A tryptophan on a β-strand, flanked by a lysine and a nearby phenylalanine, marked the binding site on the target, a bacterial cytosol non-specific dipeptidase.

Target sequence: MTQVDIAALSPQVVWQHFQTLCTIPRPSKHEQQLREFLRNWAESRNLETYVDEVGNLIIRKNATLGKEHVSGVILQGHLDMVTQANTGTVHDFFKDPIQPVLEDGWLIAKDTTLGADNGIGVALALAVLDSNDIAHGPIEVLLTVDEEAGMSGARLLQAGVLKGKWLFNIDTEEWGSYILAVLEVLMLK

Starting minibinder sequence: QPKKLYFIQLTIYPSRNKKGRPTLGVSAEPVPDEDDDDDDMDEDDEEEMREVVSDVLPLVNYLLSQ

The 66-residue binder paired its first strand with the target strand bearing Trp166 and Phe168, and laid a helix across the adjoining surface. All structures and effects reported here came from a structural model and, though plausible, were not verified by experiment.

The first mutant had alanine in place of Tyr62, and predicted binding was essentially unchanged. This helix residue gave up a hydrogen bond to target Asp133 and most of its packing there and on Ile134, suggesting that these contacts mattered little. The starting design remained the running best.

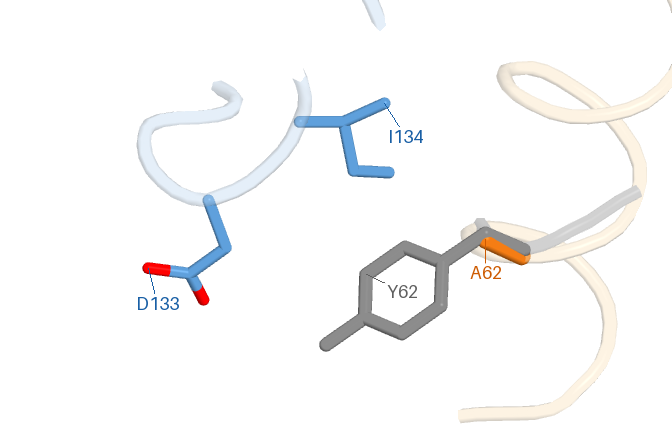
Alanine (orange) in place of Tyr62 (gray), with target Asp133 and Ile134 in blue. Dashes in these pictures mark polar contacts in a single prediction; the text follows the consensus of the predictions, so the two can differ.

Phenylalanine in place of Tyr6 was favored by the calculation and became part of the running best. Either ring rested on target Lys165 and Trp166, with the same strand pairing, so local contacts did not explain the benefit of removing the hydroxyl. New contacts appeared elsewhere, including a salt bridge from binder Asp33 to target Arg155.

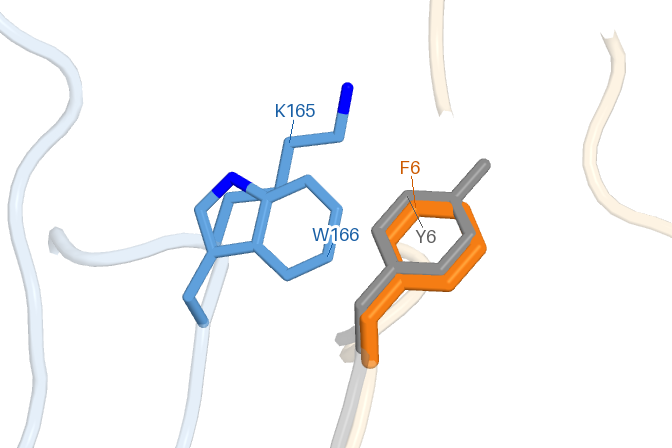
Phenylalanine in place of Tyr6, beside target Lys165 and Trp166.

Arginine in place of Lys3, together with tyrosine in place of Phe6, reduced predicted binding. Arg3, in a loop, reached target Leu157 and the Lys163 backbone, but the Asp33 salt bridge disappeared and binder Phe7 left target Met151. Undoing the previous mutation was a plausible cause, and the pair was dropped.

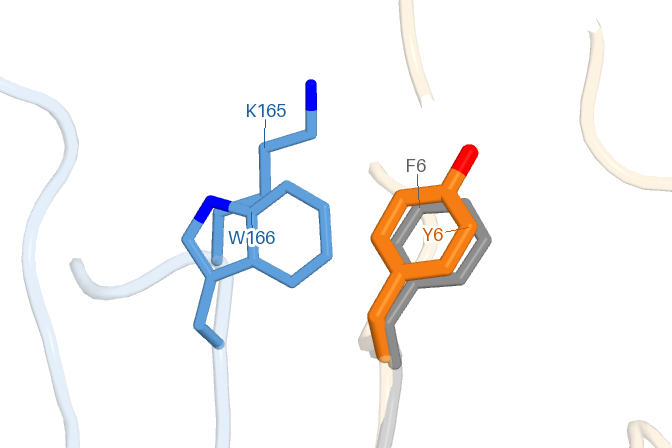
Tyrosine in place of Phe6, beside target Lys165 and Trp166.

With methionine in place of Leu5 and phenylalanine in place of Leu63, the predicted effect was strongly negative. Loop residue 5 moved from target Ala154 and Lys165 to Ile74, Gln158, Leu162 and Leu167. On the helix, Phe63 kept target Ala127 and Val128 and added Ser131 and Ile134. The longer or bulkier side chains may have fitted poorly despite their wider reach, but neither was tested alone.

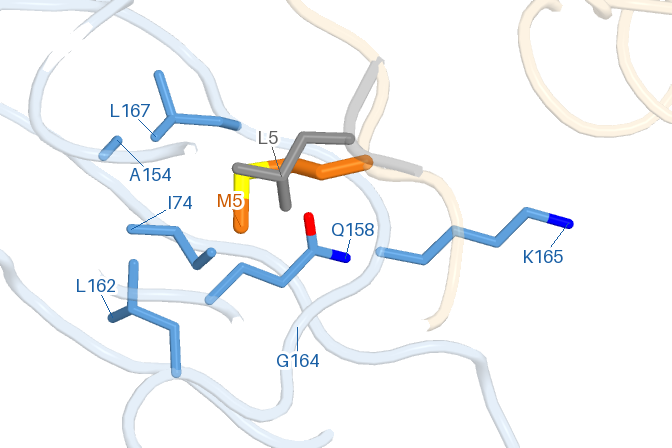
Methionine in place of Leu5, among target Ile74, Ala154, Gln158, Leu162 and Leu167.

Glutamine in place of Glu48 was disfavored by the calculation. On the binder helix, the glutamate had formed a salt bridge with target Lys165 and hydrogen bonds to Ser71 and Trp166. The neutral amide bonded to Ser71 and Lys165 but lost the charge pairing and the Trp166 hydrogen bond, suggesting that an acid better suited the lysine.

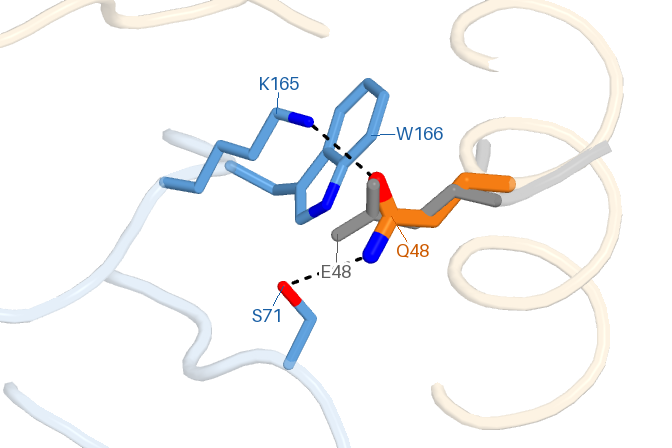
Glutamine in place of Glu48, with target Ser71, Lys165 and Trp166.

A mutant with tryptophan in place of Ile12 and lysine in place of Arg16 showed greatly reduced predicted binding. Ile12 had nestled against target Ile120, Leu124 and Ile170 while pairing with the backbone of Asp171 and Glu173. Tryptophan reached target Thr172 and Trp175, but that pairing was lost and the binder shifted. The indole may have been too large, although Lys16 also lost the arginine's hold on target Lys189.

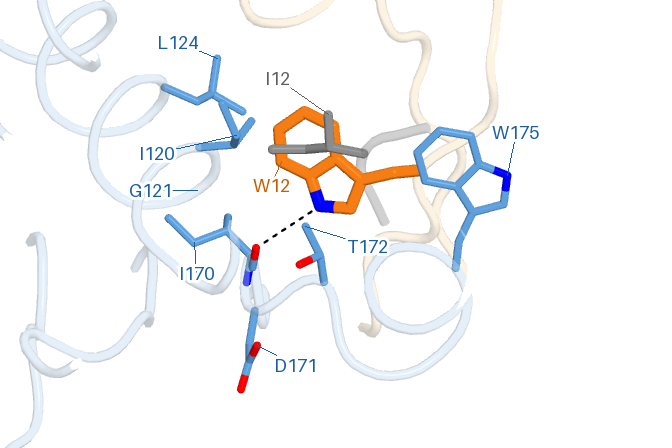
Tryptophan in place of Ile12, near target Ile120, Leu124, Ile170 and Trp175.

Proline in place of Ile8, combined with valine in place of Ile12, was strongly disfavored. The model could not place this binder with confidence. Ile8 had made backbone hydrogen bonds with target Leu167 and Asn169, and proline, which lacks an amide hydrogen, probably disrupted that pairing.

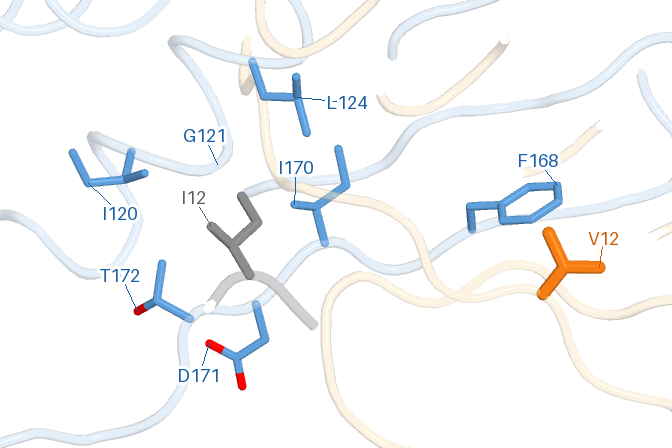
Valine in place of Ile12, overlaid on the earlier pose near target Ile120, Leu124 and Ile170.

Arginine in place of Gln9 and glutamate in place of Asp55 together improved predicted binding. On the strand, residue 9 exchanged hydrogen bonds to target Asn169 for a salt bridge with Asp171. On the helix, the longer acid kept the salt bridge to target Lys67 and also lay against Val70. Either mutation could have supplied the gain, and both joined Phe6 in the running best.

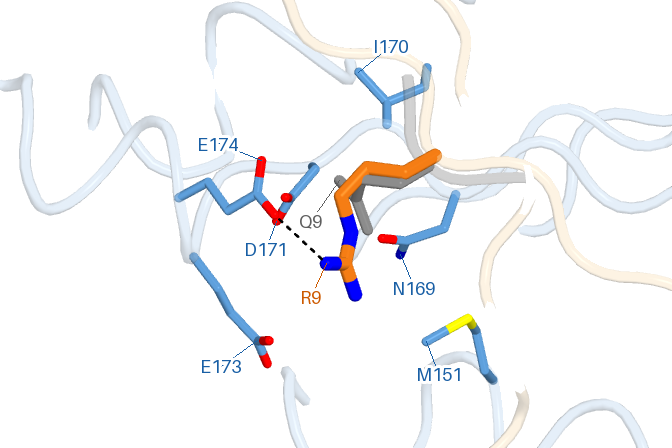
Arginine in place of Gln9, near target Asn169, Asp171 and Glu173.

Valine in place of Ile12, this time alone, left predicted binding about the same and was not kept. The shorter side chain lost its packing against target Ile120, Leu124, Ile170 and Trp175, while backbone bonds to Asp171 and Glu173 formed, perhaps in compensation. This tolerance pointed to proline as the problem in the earlier pair.

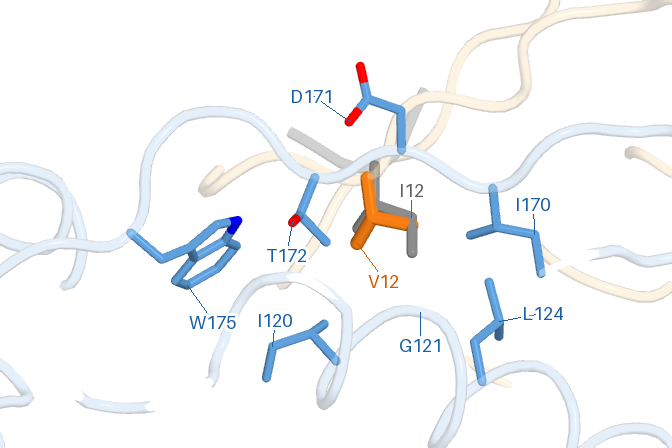
Valine in place of Ile12, with target Ile120, Leu124, Ile170 and Trp175.

For arginine in place of Lys3 on its own, the predicted effect was neutral. Both basic residues donated a hydrogen bond to the backbone of target Lys163, and lysine was retained.

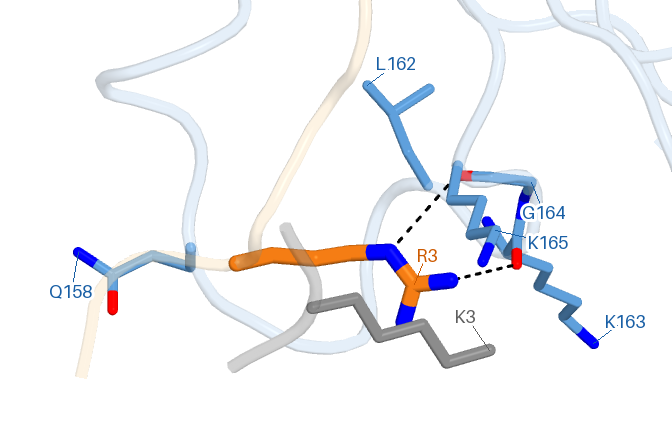
Arginine in place of Lys3, near target Leu162 and Lys163.

Glutamine in place of Lys3 was neither favored nor disfavored. It traded the bond to target Lys163 for bonds to the backbone of Arg155 and Leu162, suggesting that this loop position did not need a positive charge.

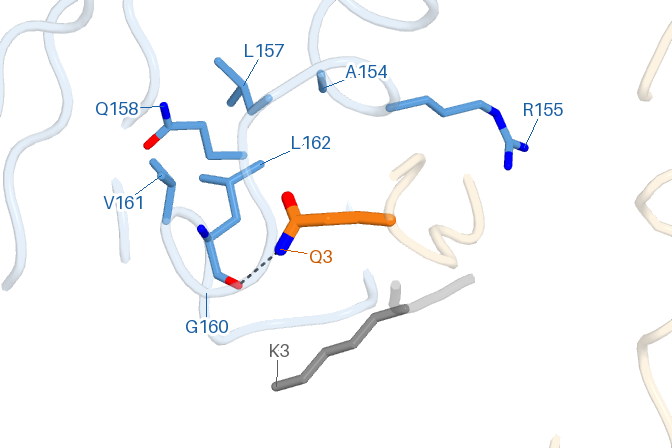
Glutamine in place of Lys3, with the old binder overlaid on the new pose near target Arg155 and Leu162.

Serine in place of Lys3 with threonine in place of Ile12 had a negative predicted effect. Ser3 made no lasting contact, and Thr12 only grazed target Ile120 and Leu124. Because the similarly shaped valine had been tolerated, a hydroxyl in this nonpolar patch may have been costly, though the lost loop contact could also have contributed.

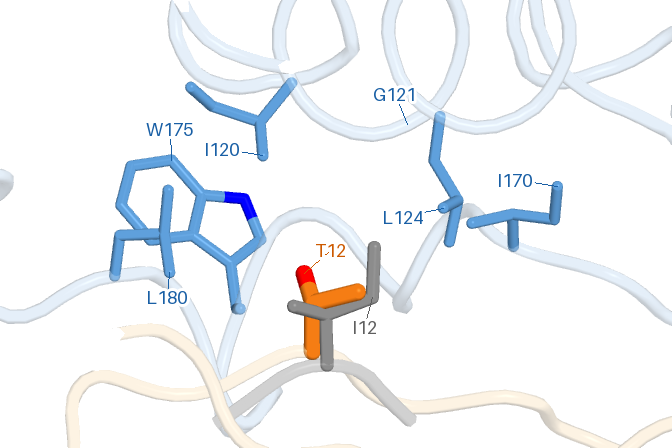
Threonine in place of Ile12, near target Ile120, Leu124, Ile170 and Trp175.

Tyrosine in place of Ile8 and leucine in place of Val52 sharply reduced predicted binding. The original residues, one on the strand and one on the helix, had each touched both Trp166 and Phe168 of the target. Strand pairing survived, but Tyr8 lost Trp166 and Leu52 lost Phe168. Enlarging both at once may have crowded this shared surface.

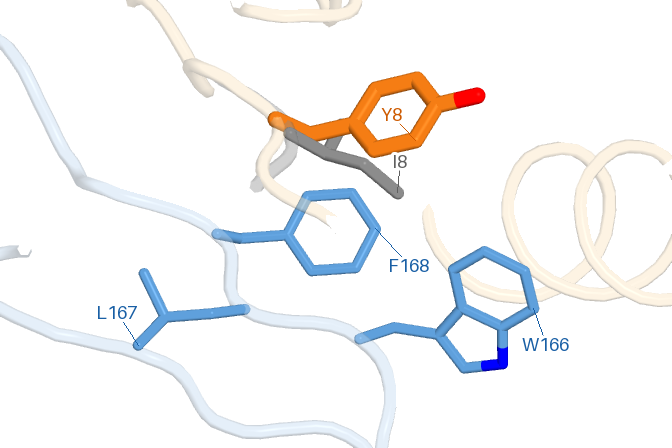
Tyrosine in place of Ile8, against target Trp166, Leu167 and Phe168.

With alanine in place of Val52, predicted binding was roughly unchanged. Alanine still touched target Trp166 and Phe168, though not Val73. Binder Glu48 lost its hydrogen bonds while Glu55 and Val56 gained contacts, possibly an even exchange. The running best kept valine.

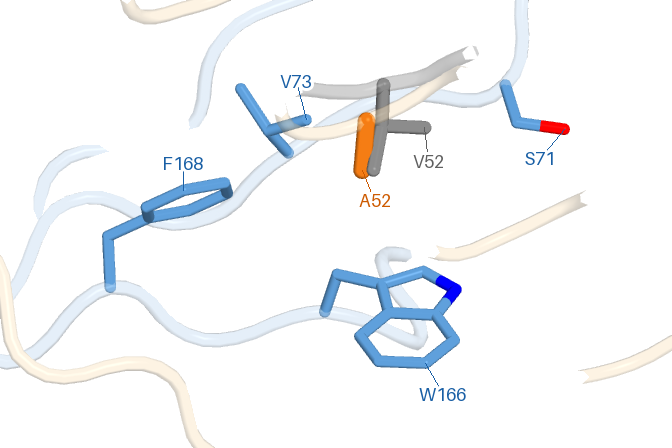
Alanine in place of Val52, with target Ser71, Val73, Trp166 and Phe168.

Methionine in place of Ile8 made no appreciable difference to the calculation. The flexible, nonpolar residue preserved both the strand pairing and the packing against target Trp166 and Phe168, but it was not carried forward.

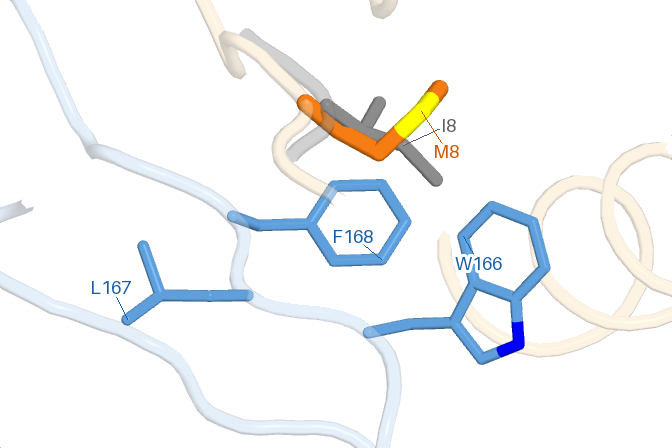
Methionine in place of Ile8, against target Trp166, Leu167 and Phe168.

Methionine in place of Phe6, paired with asparagine in place of Thr11, had a neutral predicted effect. Met6 covered target Lys165 and Trp166 as the ring had, and residue 11 only brushed target Asp171 in either form. Neither mutation was kept.

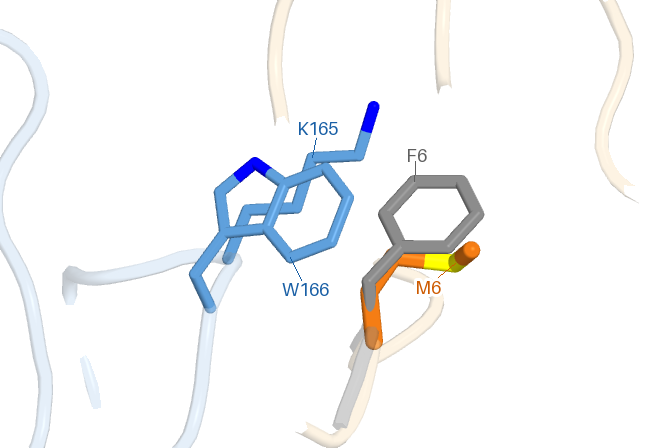
Methionine in place of Phe6, beside target Lys165 and Trp166.

The best design overall carried phenylalanine in place of Tyr6, arginine in place of Gln9 and glutamate in place of Asp55. Its predicted binding was greatly improved over the start, and its interface was modelled with confidence.

Final sequence: QPKKLFFIRLTIYPSRNKKGRPTLGVSAEPVPDEDDDDDDMDEDDEEEMREVVSEVLPLVNYLLSQ

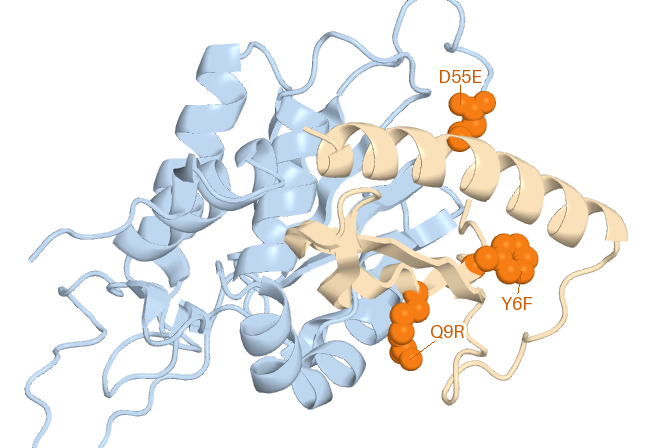
The final complex, with the target in pale blue, the binder in pale orange, and binder Phe6, Arg9 and Glu55 as orange spheres.

Taken together, the predictions favored a binder strand paired through residues 6, 8 and 10 with the target backbone from Lys165 to Asp171, and nonpolar side chains covering target Trp166 and Phe168. Phenylalanine or methionine suited binder position 6, isoleucine or methionine position 8, and valine or alanine position 52. Isoleucine or valine suited position 12, facing target Ile120 and Leu124. Around this core, the calculation favored complementary charges: Glu48 opposite target Lys165 and, tested only as a pair, Arg9 and Glu55 opposite target Asp171 and Lys67. Binder position 3 accepted several long polar residues, and Tyr62 appeared dispensable.

The predictions argued against tyrosine at binder position 6 and loss of the charge at 48. With less certainty, since each came in a double mutant, they also disfavored proline in the pairing strand, a polar or very large residue at 12, and longer or bulkier side chains at 5 and 63 together or at 8 and 52 together.